Client: This site mixes many acidic side chains with exposed aromatic and aliphatic ones. How does a small binder accommodate the charges while covering the greasy parts?

Consultant: That depends on which side chain sits where. Every effect I describe is a model's estimate from a predicted structure, untested by experiment.

Client: The target is a DUF6879 domain-containing protein from the Terrabacteria group: MFTETELEAFFDEHLTTSAFRLEALDHYEVDSDGDDFARFKAGEAEPDWERKNAWLEVLRAEREAGIREYRVRVLRTPLNDYLRYECEWGYVLNAEAGEEIHVLDLAECELPAEVVDHDFWLIDDKYPLRMHYGEAGEFIGAELVGSLDRYQKARDAALAAAEPFGRWWARHPEEWRANRPV

The starting design is a 64-residue minibinder: MSLRQIYFLALLRELAERSGGNPEISEDDVDLDDAEEVEYLIANLSDDDMAIFELKRIARLFSH

A model of the two together, with the target as the first chain:
């Protein structure tokens, strides 16, 4: 199982054209966010730009280099606070920087049978990496899996069922922080 | 460009923003397609700039 360092080295060596991510957890423990989730819940207007810009500049540079970053976010409305935070201070900004984000909302459609029950990356349409998380949403490790066809089909089915984030978010103004009861 | 060269480009752009557009190294002065030059420059980063560079490499695990 790859540690964090080994996973980063694997991306360094193998990512040349595309990185697909499937995400399905209701919460992730994200140390790199610092206090931003707490600040979001407290009603602060903006993320910590020094931390957020670290990733946004990567996304912009990848787009210029022709690398496709894309994901399907499996979730269910009504959102919890973490998912609202992820959408408003994450996906809105990431999409502007060049990430293709799609949402599969389980309140609106069924999960396709082909979609696996765990998070994964698919690098360059050739290297599926199963992600492992603890109960608090903390990263535990990743493993390179041998069932390429299964993960390609999972990616294709998830994309076919999902909706572009911008369109999905615009249809759910009840989920926007500004429209929520205090 | 490799992913490490891309992370280095992202670092140069962040440092340019932090300096108000007057960075010590401009991306225009670096051959970003030369992997050996880029690795040399990475190896000579200050401790503070290296920390920023490494944060970009791990951010993918946590960018949701």
């Amino acid at each position: 199982m790859f540690t964090e360092t080994e996973l980063e080295a694997f991306f360094d060596e193998h990512l040349t054209t595309s990185a697909f991510r499937l995400e399905a957890l209701d919460h992730y423990e994200v140390d790199s966010d610092g206090d931003d989730f707490a600040r979001f819940k407290a009603g602060e207007a903006e993320p910590d730009w020094e931390r957020k810009n670290a990733w946004l500049e990567v996304l912009r540079a990848e787009r210029e280099a022709g690398i496709r970053e894309y994901r399907v976010r499996v979730l269910r409305t009504p959102l919890n606070d973490y998912l609202r935070y992820e959408c408003e201070w994450g996906y809105v900004l990431n999409a502007e920087a060049g990430e293709e984000i799609h949402v599969l909302d389980l309140a609106e459609c069924e999960l396709p049978a082909e979609v696996v029950d765990h998070d994964f990356w698919l690098i360059d349409d050739k290297y599926p990496l199963r992600m492992h998380y603890g109960e608090a949403g903390e990263f535990i490790g990743a493993e390179l899996v041998g069932s390429l066809d299964r993960y390609q089909k999972a990616r294709d089915a998830a994309l076919a069922a999902a909706e572009p984030f911008g369109r999905w978010w615009a249809r759910h103004p009840e989920e926007w922080r500004a429209n929520r009861p205090v | 460009m490799s992913l490490r060269q891309i992370y280095f480009l992202a670092l140069l752009r962040e440092l340019a923003e932090r300096s108000g557009g007057n960075p010590e190294i401009s991306e225009d002065d670096v051959d970003l397609d030369d992997a050996e030059e880029v690795e040399y420059l990475i190896a000579n980063l200050s401790d503070d700039d290296m920390a920023i560079f490494e944060l970009k490499r791990i951010a993918r695990l946590f960018s949701h």

The binder meets the target through its first and third helices and its tail. Comparing each mutant with the running best, what does R60K in the third helix do?

Consultant: Computed binding is about the same, so R60 stays. Lysine keeps the salt bridges to target E62 and E69 and still lies against F11 and W55, losing only W121. A positive charge on a long stem appears sufficient.

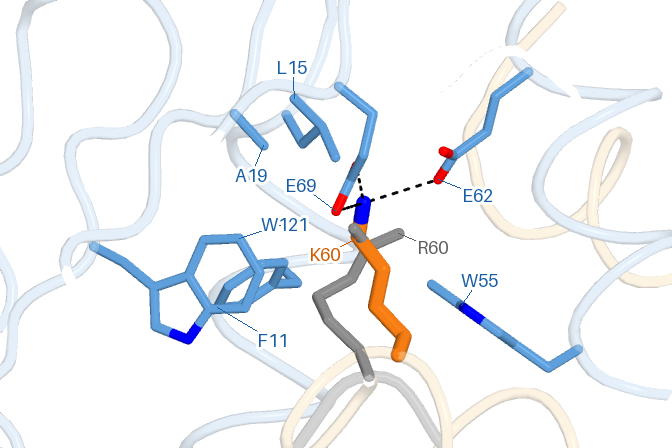
R60K near target F11, W55, E62, E69 and W121, with the old side chain gray, the new one orange and the target's residues blue. Each close-up shows one of several predicted models, with close polar atoms joined by dashes; only those that persist from model to model count as bonds in the text.

Client: And A59L, next door?

Consultant: It is predicted to improve binding greatly and becomes the running best. Alanine touches only target W55, while leucine also reaches A54. The longer side chain probably covers surface that a methyl group leaves open.

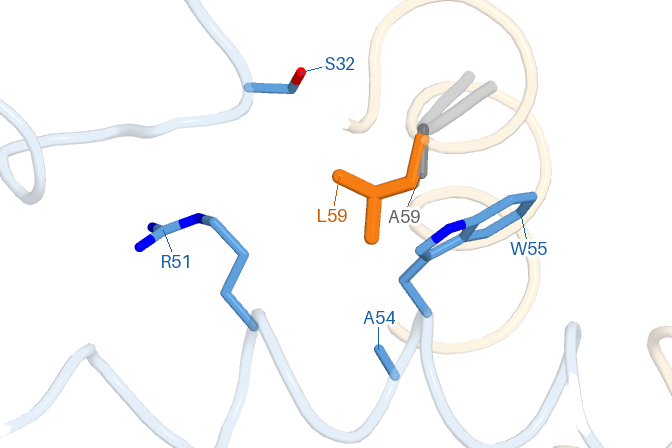
A59L with target S32, R51, A54 and W55.

Client: What about F62L, near the end of that helix?

Consultant: Computed binding goes down sharply. Phenylalanine rests against target E4, V30 and F139, whereas leucine only grazes the first two. The binder's tail also loses hydrogen bonds to target W55, K52 and N94, so the ring may help hold it in place.

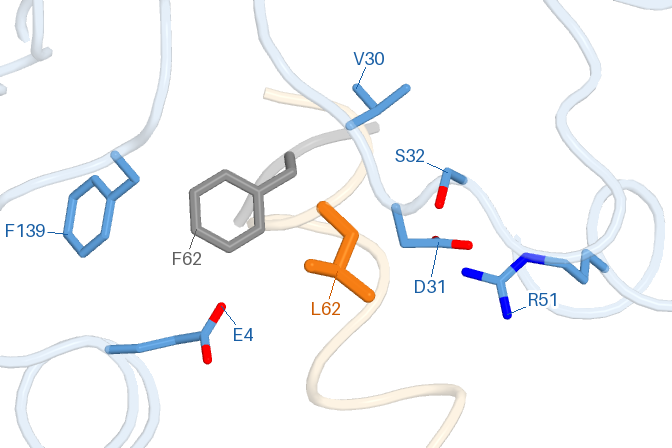
F62L with target E4, V30 and F139.

Client: How does L61F fare?

Consultant: It is computed to be strongly unfavorable. Leucine fits against target E4, L7, E8 and F11; phenylalanine trades E4 for W121. The tail loses backbone hydrogen bonds to target R71 and N94, suggesting that the bulkier ring shifts its neighbors.

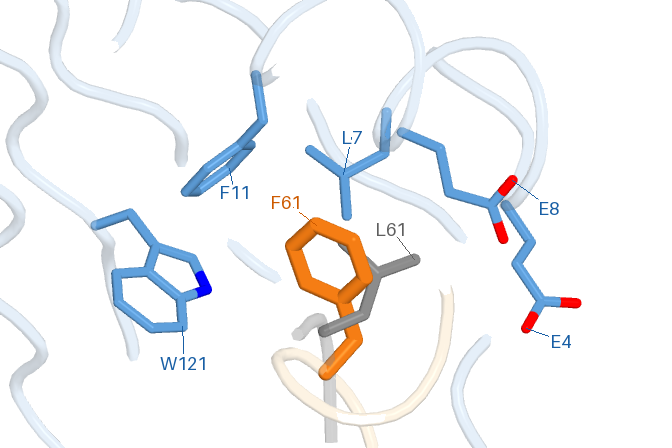
L61F with target E4, L7, E8, F11 and W121.

Client: What happens with R13H/R57Y/L61N?

Consultant: Together they are predicted to impair binding severely. In the first helix, H13 swaps a salt bridge with target E64 for a hydrogen bond to E57. In the third, Y57 gives up salt bridges to target E8 and D12, and N61 loses target E4 and F11. Any of these could contribute.

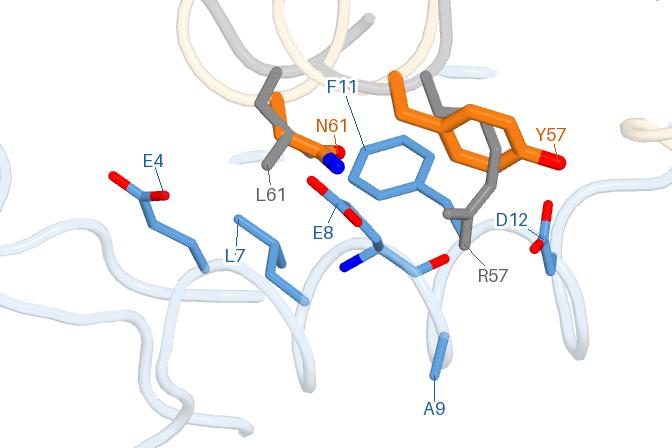
L61N and R57Y with target E4, L7, E8, F11 and D12.

Client: And R13S alone?

Consultant: Computed binding drops steeply. Serine cannot reach target E64 and merely brushes E57, so the arginine's salt bridge likely matters.

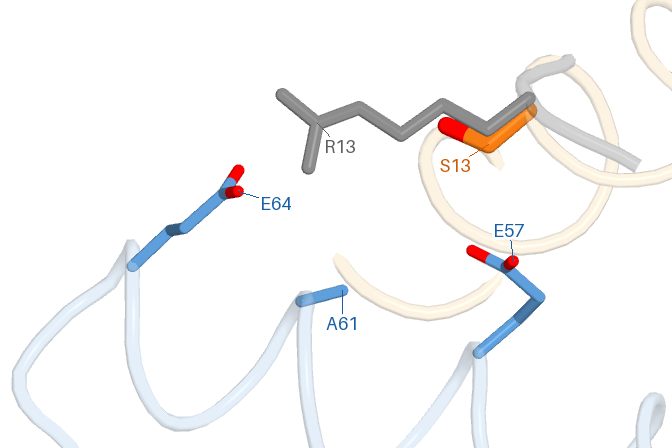
R13S with target E57, A61 and E64.

Client: What about L3M, at the start of the first helix?

Consultant: This mutation is computed to be favorable and joins A59L in the running best. Leucine touches target F11, D12 and L15; methionine keeps L15 and reaches E62. Its flexibility may suit the spot, though the contacts show no obvious net gain.

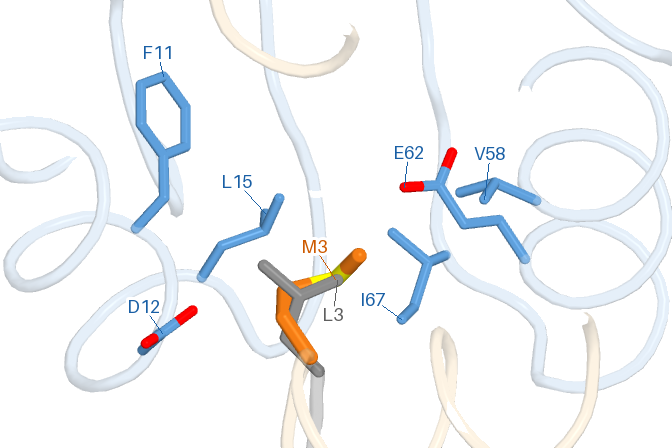
L3M with target F11, D12, L15 and E62.

Client: What does E17R do, farther along that helix?

Consultant: It is predicted to impair binding greatly. It removes a negative charge near target E57 and adds contact with N53, which sounds helpful. However, binder R4 loses target D12, and binder K56 and L59 lose interactions with target A54. The local chemistry does not explain the drop.

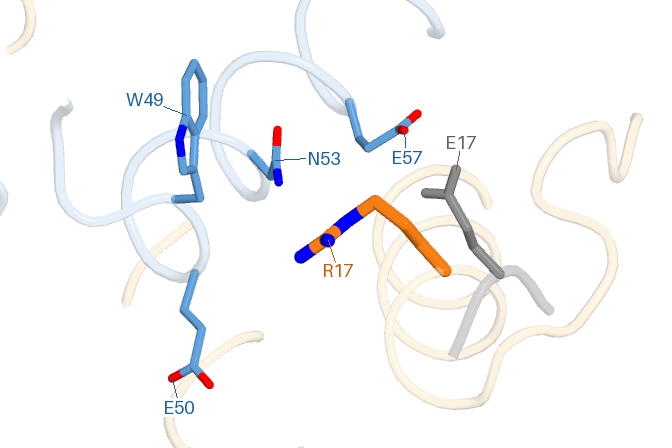
E17R with target E50, N53 and E57.

Client: And I6M/E17Q/H64L?

Consultant: Computed binding goes far down. Binder I6 lies against target A61 and I67, while H64, at the tip of the tail, hydrogen-bonds to target D33, K52, Y82 and E86. None of the three new side chains holds a steady contact. Leucine cannot replace histidine's side-chain hydrogen bonds, but its share of the loss is unknown.

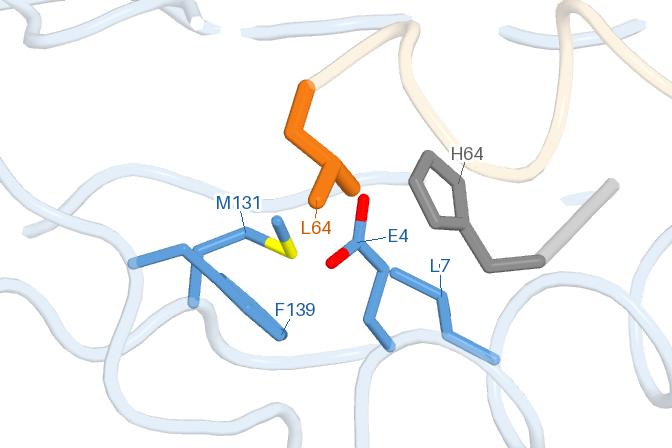
H64L, with the old binder laid onto the new pose, near target E4, L7, M131 and F139.

Client: How about L59Y?

Consultant: That mutant is computed to be highly unfavorable. Tyrosine keeps target W55 but trades A54 for S32, and binder S63 loses its hydrogen bond to W55. The rigid ring is probably too bulky here.

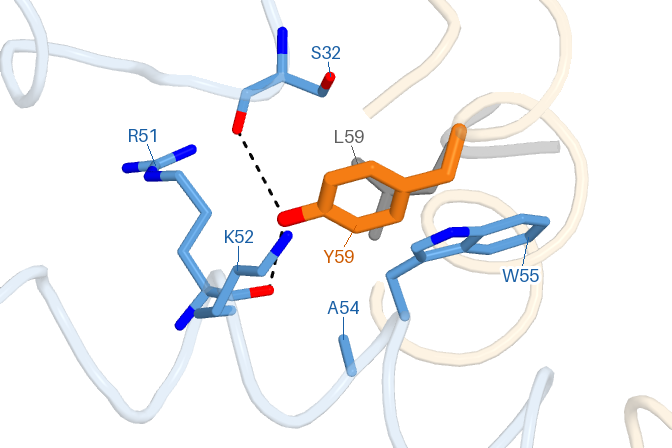
L59Y with target S32, A54 and W55.

Client: What comes of L9A/L59M/H64Q?

Consultant: Computed binding hardly moves, and the running best stands. Binder A9 loses target A61, while M59 adds target S32 and R51 to leucine's contacts. Binder Q64 keeps hydrogen bonds to target K52 and Y82 and adds N94, but drops D33 and E86. Gains and losses may cancel.

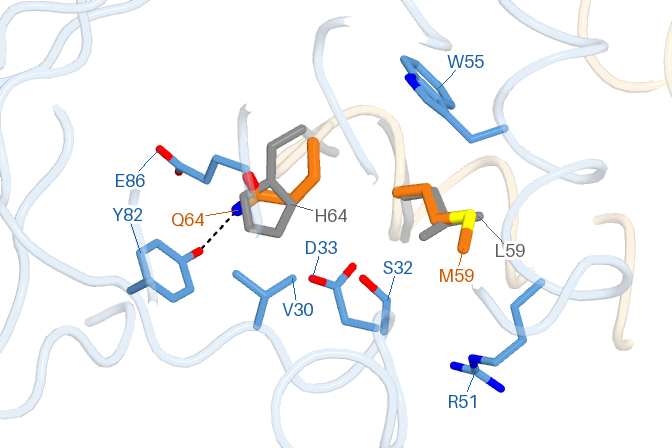
H64Q and L59M with target S32, D33, R51, W55, Y82 and E86.

Client: And N22K, in a binder loop?

Consultant: It is predicted to impair binding. Neither side chain steadily touches the target. Binder H64 exchanges a hydrogen bond to target D33 for one to E23, but the contacts offer no clear cause.

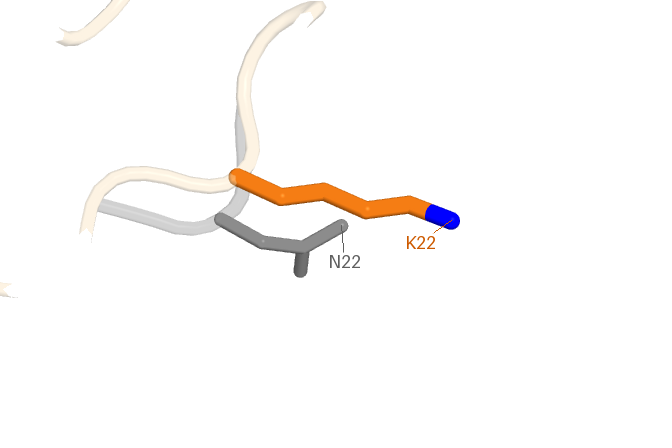
N22K, with no target residue close enough to be drawn.

Client: What about E17R/N22K/K56M?

Consultant: Computed binding goes up, and all three enter the running best. Binder R17 touches target N53, and K22 again has no steady contact. In the third helix, M56 keeps lysine's packing against target A54 and V58 without its hydrogen bond to the A54 backbone.

An uncharged side chain plausibly suits that nonpolar patch. Still, K56M is not seen alone, and the other two are each unfavorable singly, so the credit belongs to the combination.

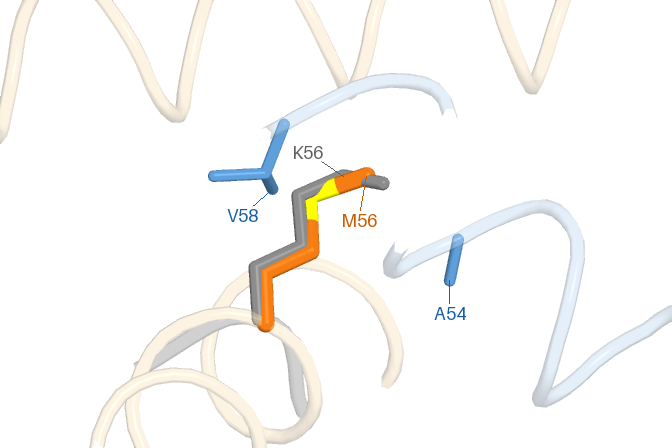
K56M with target A54 and V58.

Client: What does L61D do?

Consultant: It is computed to be unfavorable. Aspartate hydrogen-bonds to target S32 but abandons E4, L7, E8 and F11. A short, negative side chain is presumably ill suited to greasy surface flanked by glutamates.

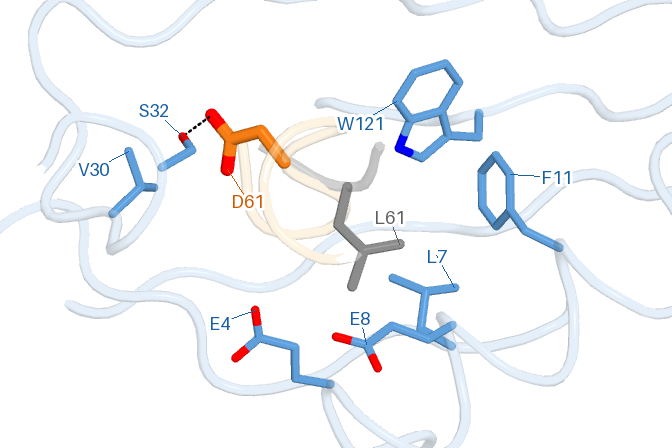
L61D with target E4, L7, E8, F11 and S32.

Client: And L61Y/F62M/H64N?

Consultant: Computed binding goes down. Binder Y61 gains a hydrogen bond to target E4 and contact with F139, but loses F11. Binder M62 trades target E4 and F139 for V30, and N64 makes only glancing contacts in place of histidine's hydrogen bonds. Their effects cannot be separated.

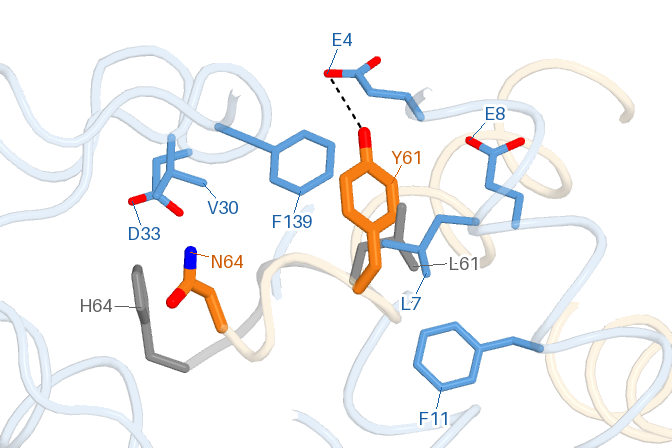
H64N and L61Y with target E4, L7, E8, F11, V30, D33 and F139.

Client: How does M3Q compare?

Consultant: It is computed to be about neutral, so methionine stays. Glutamine keeps target L15, adds F11 and hydrogen-bonds to E62. Both side chains are long and unbranched near the backbone, which may matter more than polarity.

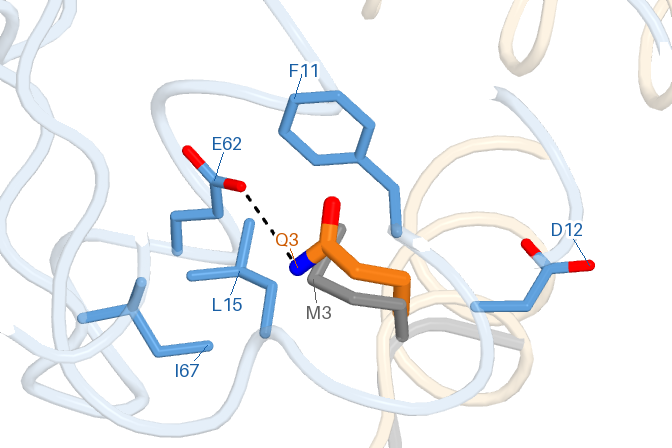
M3Q with target F11, L15 and E62.

Client: And L59Q?

Consultant: Predicted binding is essentially unchanged, and leucine is kept. In this running best, leucine rests on target R51 and W55. Glutamine still covers W55 and adds hydrogen bonding there and to the R51 backbone. Moderate size, more than greasiness, seems to be what fits.

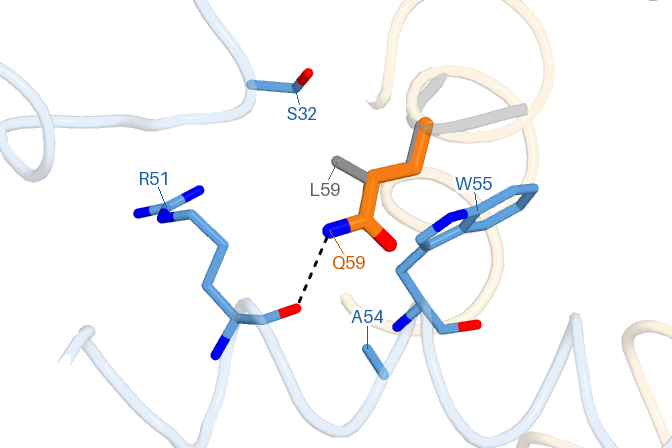
L59Q with target R51, A54 and W55.

Client: What about A10I/R13K/L59P?

Consultant: The mutant is predicted to impair binding badly. Binder I10 trades target E57 for A61, and K13 keeps the salt bridge to target E64 but loses E57. Binder P59 leaves target R51 and W55 for E8. Proline may distort the third helix, though its effect is not isolated.

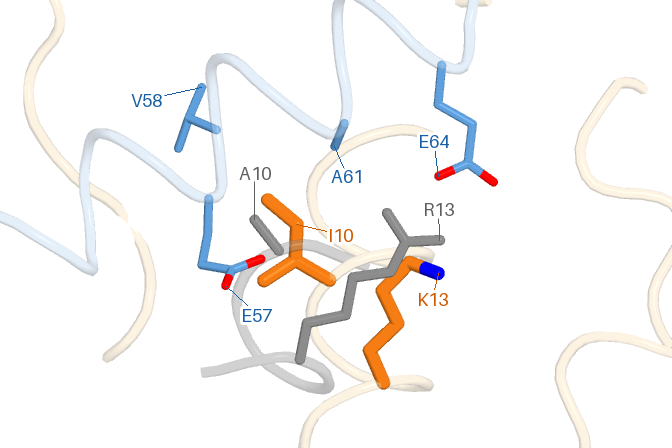
A10I and R13K with target E57, V58, A61 and E64.

Client: Which design is best overall?

Consultant: The one carrying L3M/E17R/N22K/K56M/A59L, with a confidently modelled interface and far better predicted binding than the start: MSMRQIYFLALLRELARRSGGKPEISEDDVDLDDAEEVEYLIANLSDDDMAIFELMRILRLFSH

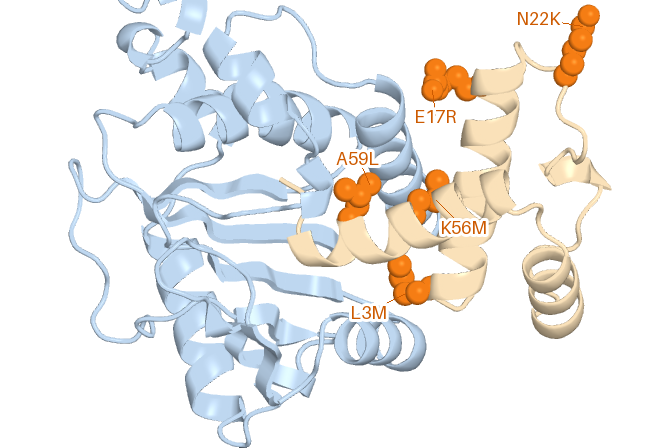
The whole final complex, with the target pale blue, the binder pale orange and the side chains that differ from the start as orange spheres.

Client: So what does this target want from a binder?

Consultant: The predictions favor closely fitted packing at the end of the binder's third helix. That means leucine or glutamine at 59 against target W55, leucine at 61 against target L7 and F11, and phenylalanine at 62 against target F139.

Around that, they favor long positive side chains facing acids: arginine at 13 for target E64, and arginine or lysine at 60 for target E62 and E69. Methionine or glutamine suits position 3. Less certainly, they support arginine at 57 for target E8 and D12, a hydrogen-bonding side chain at 64, and M56 together with R17 and K22.

They disfavor alanine or tyrosine at 59, phenylalanine or aspartate at 61, leucine at 62 and serine at 13. They also argue against adding positive charge merely because the site is acidic, since E17R and N22K each lower computed binding on their own.